# Side-chain replacements in a minibinder against endoribonuclease YbeY

The target is endoribonuclease YbeY from Alphaproteobacteria.

Target sequence: MSVEIDVIIDSNLWQALPQADAIVRRAIAAAAIHSGSSKGTPEVAIMLTDDADIRILNRQWRKIDKATNVLSFPATPMPGAPAESLGDIAIAFETLQREASDEGKPFENHLSHLAVHGFLHLVGYDHENDEDAEEMESLERKVLADLDIPDPYFP

Starting binder sequence: MEGMTKEELIREIEEGVERYIKYSPSRRLAEELREFLEEVKGFDKKELIKLLKEFEEALKEVEENPKAYV

Modelled complex:
């Protein structure tokens, strides 16, 4: 499918990566191509934020008072809400940076992976069991391969 | 709801939107819902009662089962 992507920079930390807007747009567009078809042009918002803000979201939405790398918020049907909205993604700079460093990955590649991962949640993929996790990871590998990013799940 | 005026129904819907917006991670949805509130002022009482009922059901779902995935 094609999607309209709204990138929101919610933290000054992202000044360290001025190309982050372009990176996440490319990653989400690639993920959308591998996802099903849509009659319209669905919309997604991605917030490039930090640990402090994502901790607040995680506490509010999941009742877990700690930062995480990415959160996906699928659209809830509401009167007046756009029928074409897929929802929102939030990515935390410091957790992303720490994970990329710990795993020896380029920061930009890990950012792309988290953006793809977050988008797949918005379109209904999950990893609650081994079968669903394998399906989602297989699609992530395909999308990342199109972006020339090494498989994050195979040593 | 049968005993409520149109103005009281609109106020309840406005309050519901403001509660729902607290569960909206981005400003995009908040802007669209506030624009929708302007349309609501043109609804008749029957439409307002139906809408308030739908809003209350959606708010209950969001407040009791907020959906966020890692």
């Amino acid at each position: 499918m094609s999607v309209e992507i709204d990138v929101i920079i919610d933290s000054n930390l992202w000044q360290a990566l001025p190309q982050a807007d372009a990176i996440v747009r490319r990653a989400i567009a690639a993920a959308a191509i591998h996802s099903g078809s849509s009659k319209g042009t669905p919309e997604v918002a991605i917030m490039l934020t930090d640990d402090a803000d994502i901790r607040i979201l995680n506490r509010q939405w999941r009742k877990i008072d700690k930062a995480t790398n990415v959160l996906s918020f699928p659209a809830t049907p509401m009167p007046g809400a756009p029928a074409e909205s897929l929802g929102d993604i939030a990515i935390a700079f410091e957790t992303l940076q720490r994970e990329a460093s710990d795993e020896g990955k380029p920061f930009e590649n890990h950012l792309s992976h988290l953006a793809v991962h977050g988008f797949l949640h918005l379109v209904g993929y999950d990893h609650e069991n081994d079968e669903d996790a394998e399906e989602m990871e297989s699609l992530e590998r395909k999308v990342l391969a199109d972006l020339d990013i090494p498989d994050p799940y195979f040593p | 709801m049968e005993g409520m005026t149109k103005e009281e129904l609109i106020r309840e819907i406005e309050e519901g939107v403001e509660r729902y917006i607290k569960y909206s991670p981005s400003r995009r949805l908040a802007e669209e819902l506030r624009e929708f509130l302007e349309e609501v002022k043109g609804f008749d009482k029957k439409e307002l009662i139906k809408l308030l009922k739908e809003f209350e059901e959606a708010l209950k779902e969001v407040e009791e089962n907020p959906k966020a995935y890692v």

All structures and outcomes described here are computed predictions, and none has been measured.

## Design 1

Replacing binder proline 25 with phenylalanine is predicted to strengthen binding greatly. This loop position keeps target Met47, Phe73 and Asp88, leaves Trp61, and reaches Leu57, Ile89 and Ala90. Its backbone, now with the amide hydrogen that proline lacks, bonds to target Asp88. Nearby, binder Ser26 switches from target Asp88 to Glu43, and binder Arg27 engages target Asp6. Fuller hydrophobic packing and the new bonds probably both contribute. This becomes the running best.

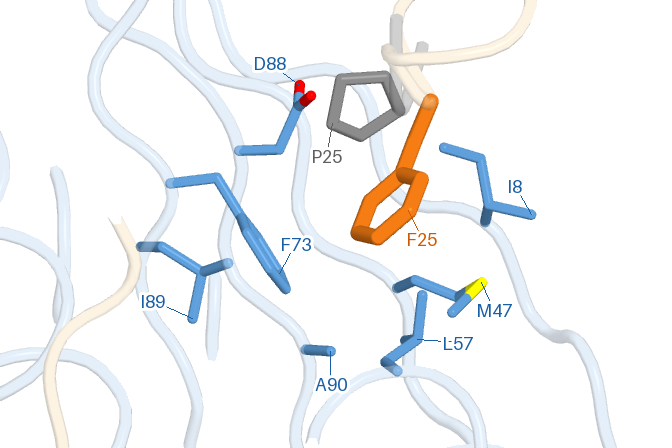
Proline 25 to phenylalanine, with the old binder overlaid on the new pose, showing the old side chain in gray, the new in orange, and target residues including Met47, Phe73 and Asp88 in blue. The close-ups each come from a single predicted structure, whose polar contacts are dashed; the text goes by what most predictions agree on, which may be fewer bonds.

## Design 2

With alanine 68 changed to tyrosine, predicted affinity is lower than for the running best. Both side chains, in the binder's terminal loop, lie against target Trp61, Arg62 and Phe73, and their neighbours even gain contacts. The contacts do not explain the decline, and alanine stays.

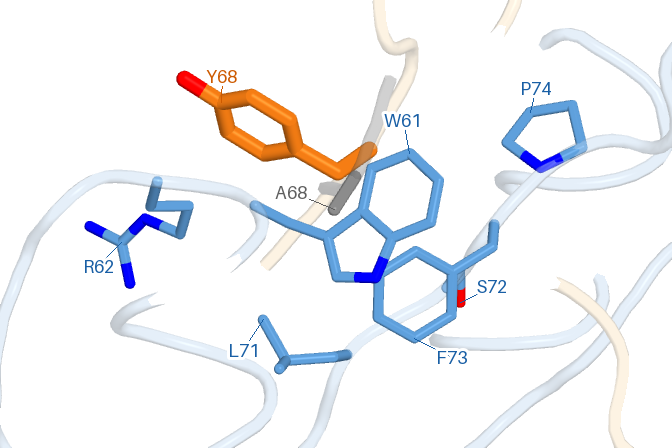
Alanine 68 to tyrosine, beside target Trp61, Arg62 and Phe73.

## Design 3

Serine 24 to histidine leaves predicted affinity about the same. The loop serine hydrogen bonds to target Asp88, whereas histidine only grazes it, suggesting that this particular bond adds little. The replacement is not kept.

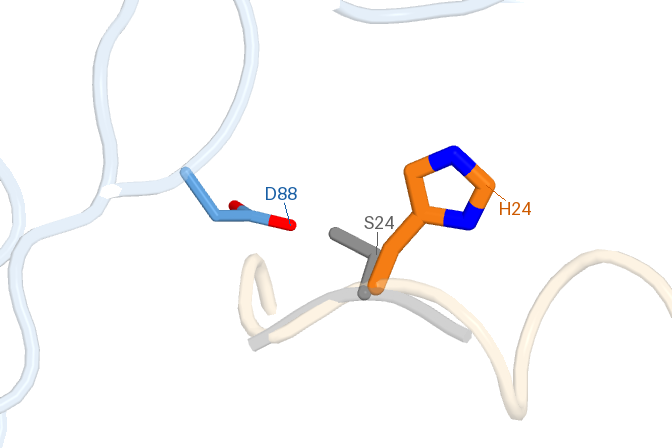
Serine 24 to histidine, next to target Asp88.

## Design 4

Phenylalanine 36 to histidine, combined with valine 70 to phenylalanine, comes out behind in the prediction. In the second helix, His36 retains target Gly80 but loses Pro79. At the binder's end, Phe70 keeps target Arg62 and adds Thr68 and a backbone bond to His127. Binder Leu29 and Leu33 also release the target loop around Gly80, which may outweigh those gains. Neither replacement can be blamed alone, and both are dropped.

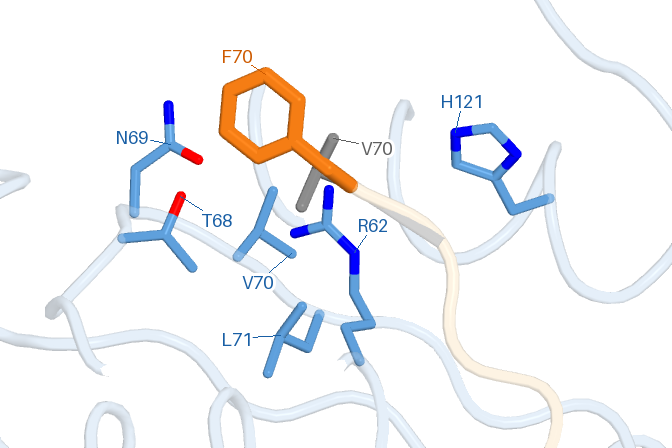
Valine 70 to phenylalanine, near target Arg62, Thr68 and His121.

## Design 5

Lysine 67 to isoleucine and tyrosine 69 to asparagine are together predicted to weaken binding. In the terminal loop, Ile67 rests on target Pro74, which lysine hardly reaches. Asn69 preserves the backbone bond to target Ser72 and contact with His121, but gives up Pro74. Isoleucine may be unable to compensate for the missing ring, and the running best stands.

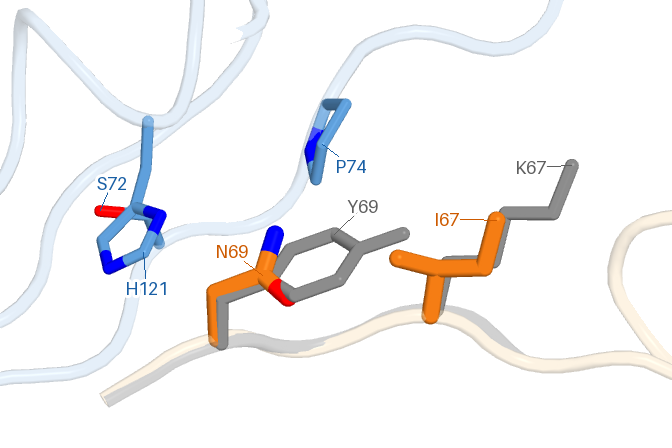
Tyrosine 69 to asparagine and lysine 67 to isoleucine, with target Ser72, Pro74 and His121.

## Design 6

The design carrying leucine 29 to tyrosine is expected to be a weaker binder. This second-helix position trades target Ala81 for Ala83, Ser85 and a backbone hydrogen bond with Glu43, while binder Leu33 loses target Gly80. The larger ring may disturb the fit between helix and target loop. Leucine is retained.

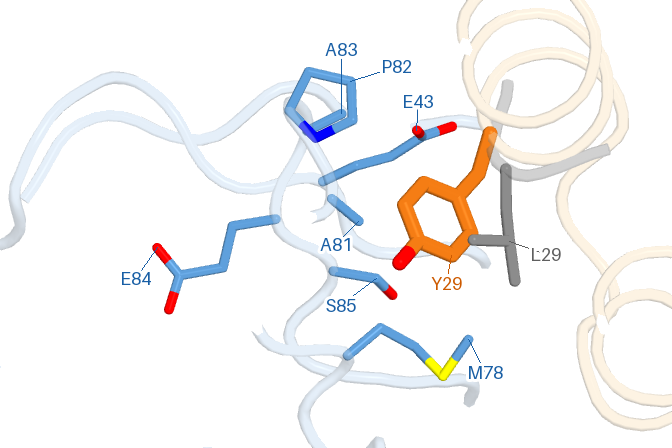
Leucine 29 to tyrosine, among target Glu43, Ala81, Ala83 and Ser85.

## Design 7

Arginine 28 to lysine comes out level with the running best in the prediction. From the second helix, arginine only skims target Glu4, Asp6 and Glu43, while lysine meets both glutamates and forms a salt bridge with Glu4. That pairing brings no evident net benefit, and arginine remains.

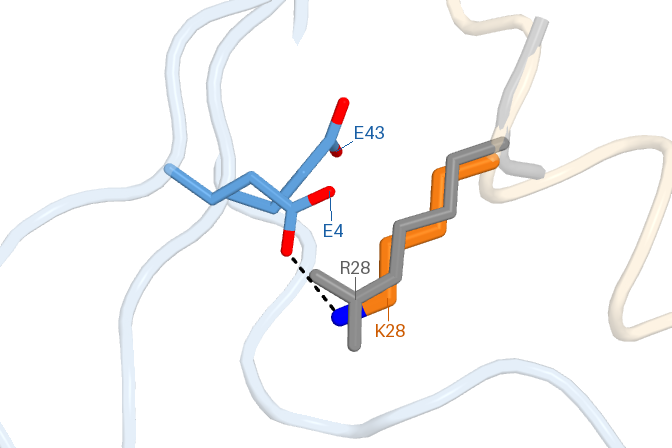
Arginine 28 to lysine, alongside target Glu4 and Glu43.

## Design 8

Changing arginine 27 to lysine makes little difference to predicted binding. Arginine, at the start of the second helix, has a salt bridge and a backbone hydrogen bond with target Asp6, and also bonds to the backbone of Val7. Lysine scarcely reaches Asp6, so the contacts leave this tolerance unexplained. The running best is unchanged.

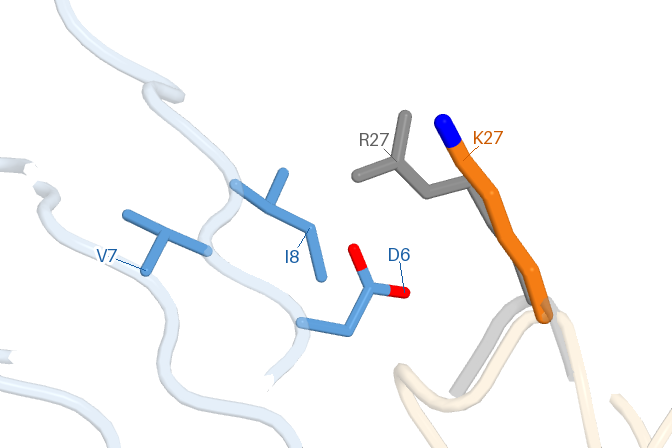
Arginine 27 to lysine, with target Asp6, Val7 and Ile8.

## Design 9

After phenylalanine 36 is changed to methionine, the design is predicted to bind about as well. The ring lies against target Pro79 and Gly80, which methionine only brushes. Close aromatic packing here therefore seems dispensable, although methionine is not carried forward.

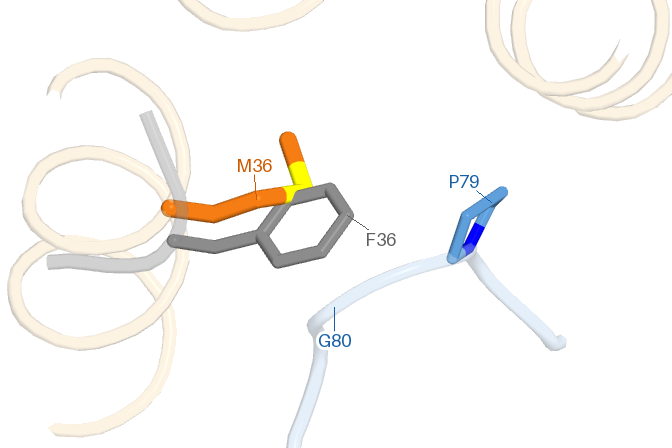
Phenylalanine 36 to methionine, beside target Pro79 and Gly80.

## Design 10

Predicted affinity is far lower when phenylalanine 25 to proline accompanies tyrosine 69 to phenylalanine. Phe69 preserves the tyrosine's contacts with target Ser72, Pro74 and His121. Pro25 regains target Trp61 but surrenders Leu57, Ile89, Ala90 and the backbone bond to Asp88. Since design 1 isolates the opposite replacement, proline is the likely cause. Both replacements are discarded.

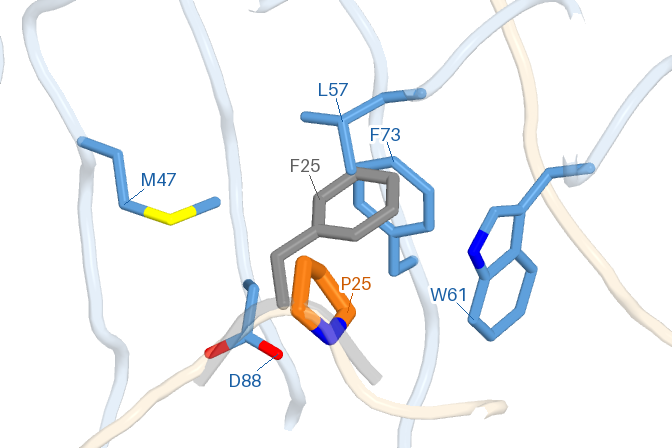
Phenylalanine 25 to proline, with the old binder overlaid on the new pose, near target Met47, Trp61, Phe73 and Asp88.

## Design 11

Proline 66 to glutamate gives a design predicted to bind worse. Proline sits against target Trp61, and glutamate largely lets go of it. Proline probably offers a better nonpolar surface for the indole ring and may also stiffen the terminal loop. It stays in place.

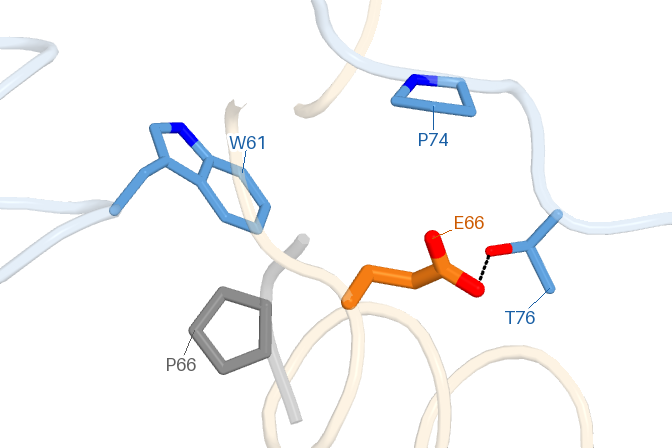
Proline 66 to glutamate, near target Trp61, Pro74 and Thr76.

## Design 12

Serine 26 to aspartate with arginine 27 to methionine comes out far behind in the prediction. In the running best, these residues bond to target Glu43 and to Asp6 and Val7, respectively. The altered binder cannot be placed reliably, so its contacts are unknown. Adding a negative charge and removing a positive one beside acidic target strands plausibly causes repulsion. Neither replacement is adopted.

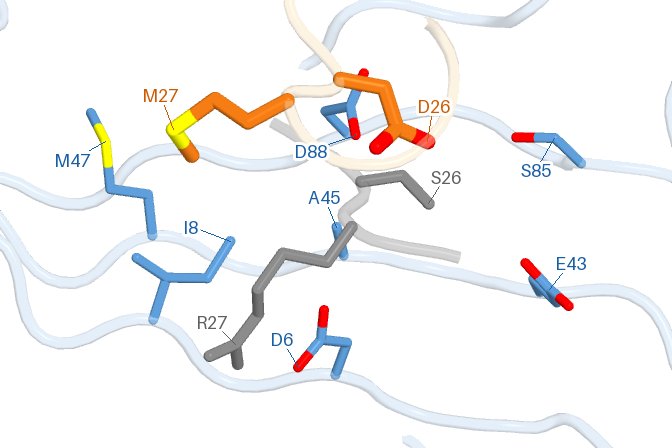
Serine 26 to aspartate and arginine 27 to methionine, with target Asp6, Glu43 and Asp88.

## Design 13

Pairing tyrosine 20 to leucine with alanine 68 to leucine is predicted to weaken binding. In the first helix, Leu20 keeps target Met78 but cannot supply tyrosine's hydrogen bond to the Thr76 backbone. Leu68 adds target Leu71 to alanine's contacts. The lost bond, extra bulk at position 68 as in design 2, or both could be responsible. The pair is set aside.

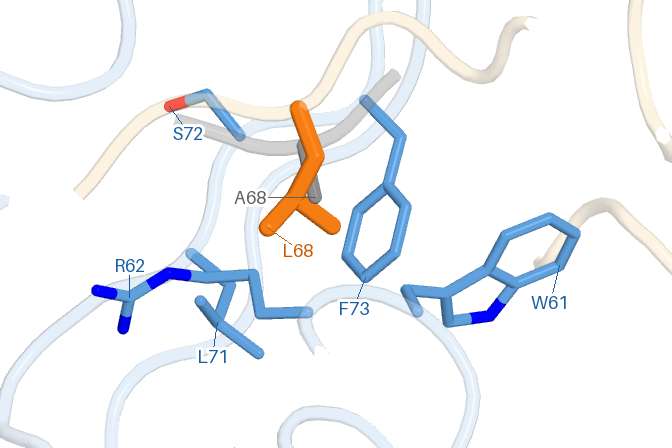
Alanine 68 to leucine, among target Trp61, Arg62, Leu71 and Phe73.

## Design 14

With serine 24 changed to arginine, predicted affinity is higher. Serine's hydrogen bond to target Asp88 gives way to packing and a salt bridge, and arginine also bonds to target Ser85. Length and positive charge probably suit this acidic site, consistent with the lack of gain from the shorter, mostly neutral histidine. Arg24 joins the running best.

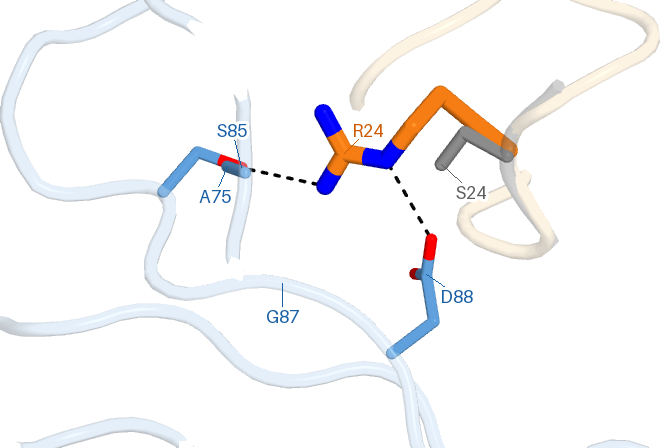
Serine 24 to arginine, beside target Ala75, Ser85 and Asp88.

## Design 15

Phenylalanine 55 to alanine and valine 62 to leucine, both in the third helix, come out ahead in the prediction. Ala55 keeps target Met78 but loses Pro79, while Leu62 touches target Trp61 and Thr76 as valine does. Binder Val17 now meets target Met78, and binder Tyr20 settles against target Thr76, suggesting a closer fit along the first helix. The two effects cannot be separated, and both replacements are carried forward.

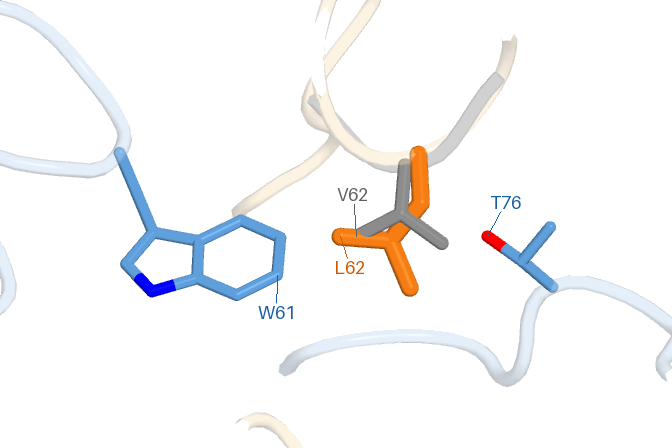
Valine 62 to leucine, with target Trp61 and Thr76.

## Design 16

Tyrosine 20 to tryptophan is expected to give a weaker binder than the new running best. Tryptophan still touches target Met78 and hydrogen bonds to Thr76, but tyrosine's bond to that residue's backbone is gone. Binder Glu61 and Leu62 lose target Thr76, and binder Val17 loses target Met78. The bulkier ring may displace this target loop, and tyrosine is kept.

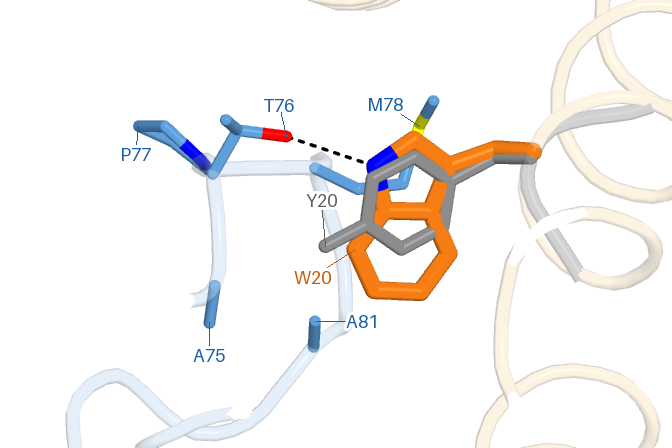
Tyrosine 20 to tryptophan, near target Thr76, Pro77 and Met78.

## Design 17

The combination of tyrosine 69 to asparagine and valine 70 to glutamate is predicted to bind worse. Glu70 retains valine's contacts and adds a salt bridge with target Arg62 and a hydrogen bond to Thr68. Asn69 again loses target Pro74. The parallel with design 5 points to the missing ring, although asparagine is never tested alone. Both are dropped.

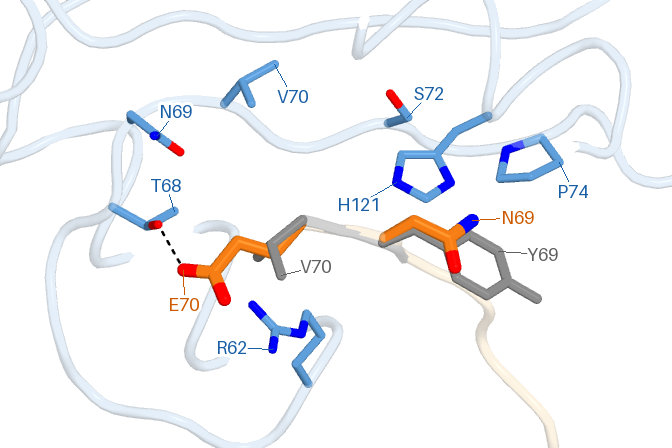
Valine 70 to glutamate and tyrosine 69 to asparagine, with target Arg62, Thr68, Ser72 and Pro74.

## Design 18

For tyrosine 20 to phenylalanine with leucine 33 to valine, predicted affinity is lower. Phe20 stays against target Thr76 and Met78 but lacks the hydroxyl that bonds to the Thr76 backbone. In the second helix, the shorter Val33 keeps target Ala81 and loses Gly80. Either loss could matter, and the running best stands.

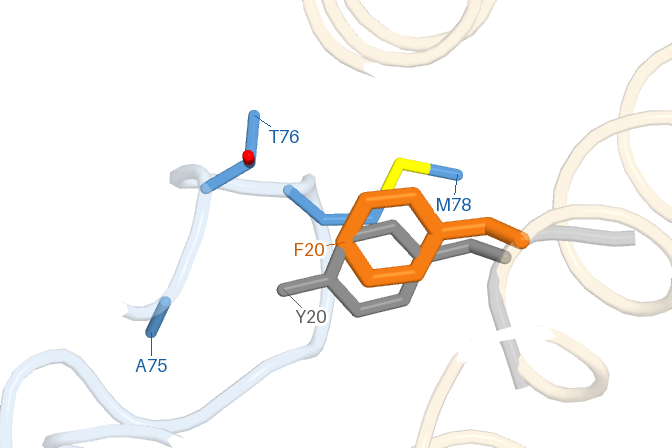
Tyrosine 20 to phenylalanine, beside target Ala75, Thr76 and Met78.

## Design 19

Glutamate 32 to phenylalanine is predicted to leave binding essentially unchanged. The ring reaches from the second helix onto target Pro82, which glutamate only grazes. This contact may be too peripheral to help, and the replacement is not kept.

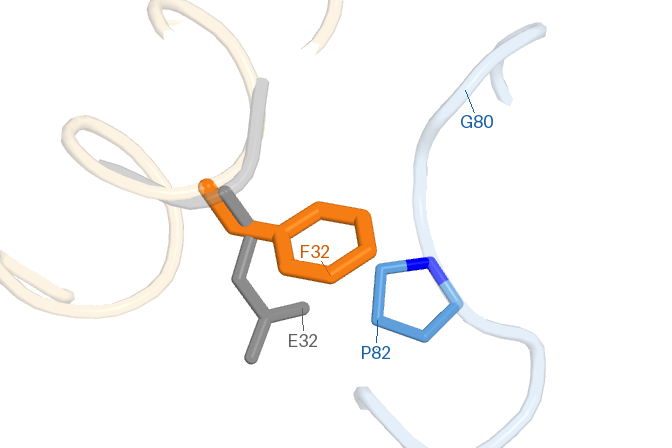
Glutamate 32 to phenylalanine, near target Gly80 and Pro82.

## What the predictions favor

The overall best is design 15, which is predicted to bind far better than the starting binder and has a confidently modelled interface. It carries serine 24 to arginine, proline 25 to phenylalanine, phenylalanine 55 to alanine and valine 62 to leucine.

Final binder sequence: MEGMTKEELIREIEEGVERYIKYRFSRRLAEELREFLEEVKGFDKKELIKLLKEAEEALKELEENPKAYV

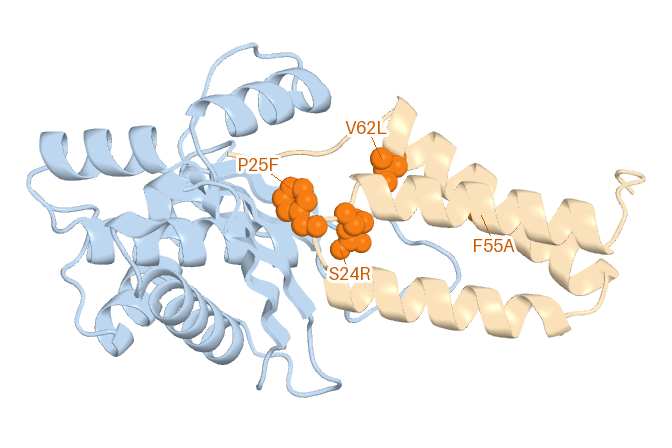
The whole final complex, with the target in pale blue, the binder in pale orange and side chains that differ from the start as orange spheres.

Above all, the predictions favor phenylalanine at binder position 25, where it covers the hydrophobic surface around target Met47, Phe73 and Ala90 and bonds through its backbone to Asp88. Beside it, they favor a long, positive side chain at 24, paired with target Asp88. Lysine serves about as well as arginine at 27 or 28, but making positions 26 and 27 jointly more negative is strongly disfavored.

Against the target loop from Thr76 to Ala81, the preferred binder has a hydrogen-bonding tyrosine at 20, leucines at 29 and 33, and a small Ala55 paired with Leu62. Its tail does best with proline at 66 against target Trp61, a small residue at 68, a ring at 69 over target Pro74, and valine at 70, whose backbone bonds to the target's histidines. The predictions argue against proline at 25, larger rings at 20, 29 or 68, glutamate at 66 and probably asparagine at 69.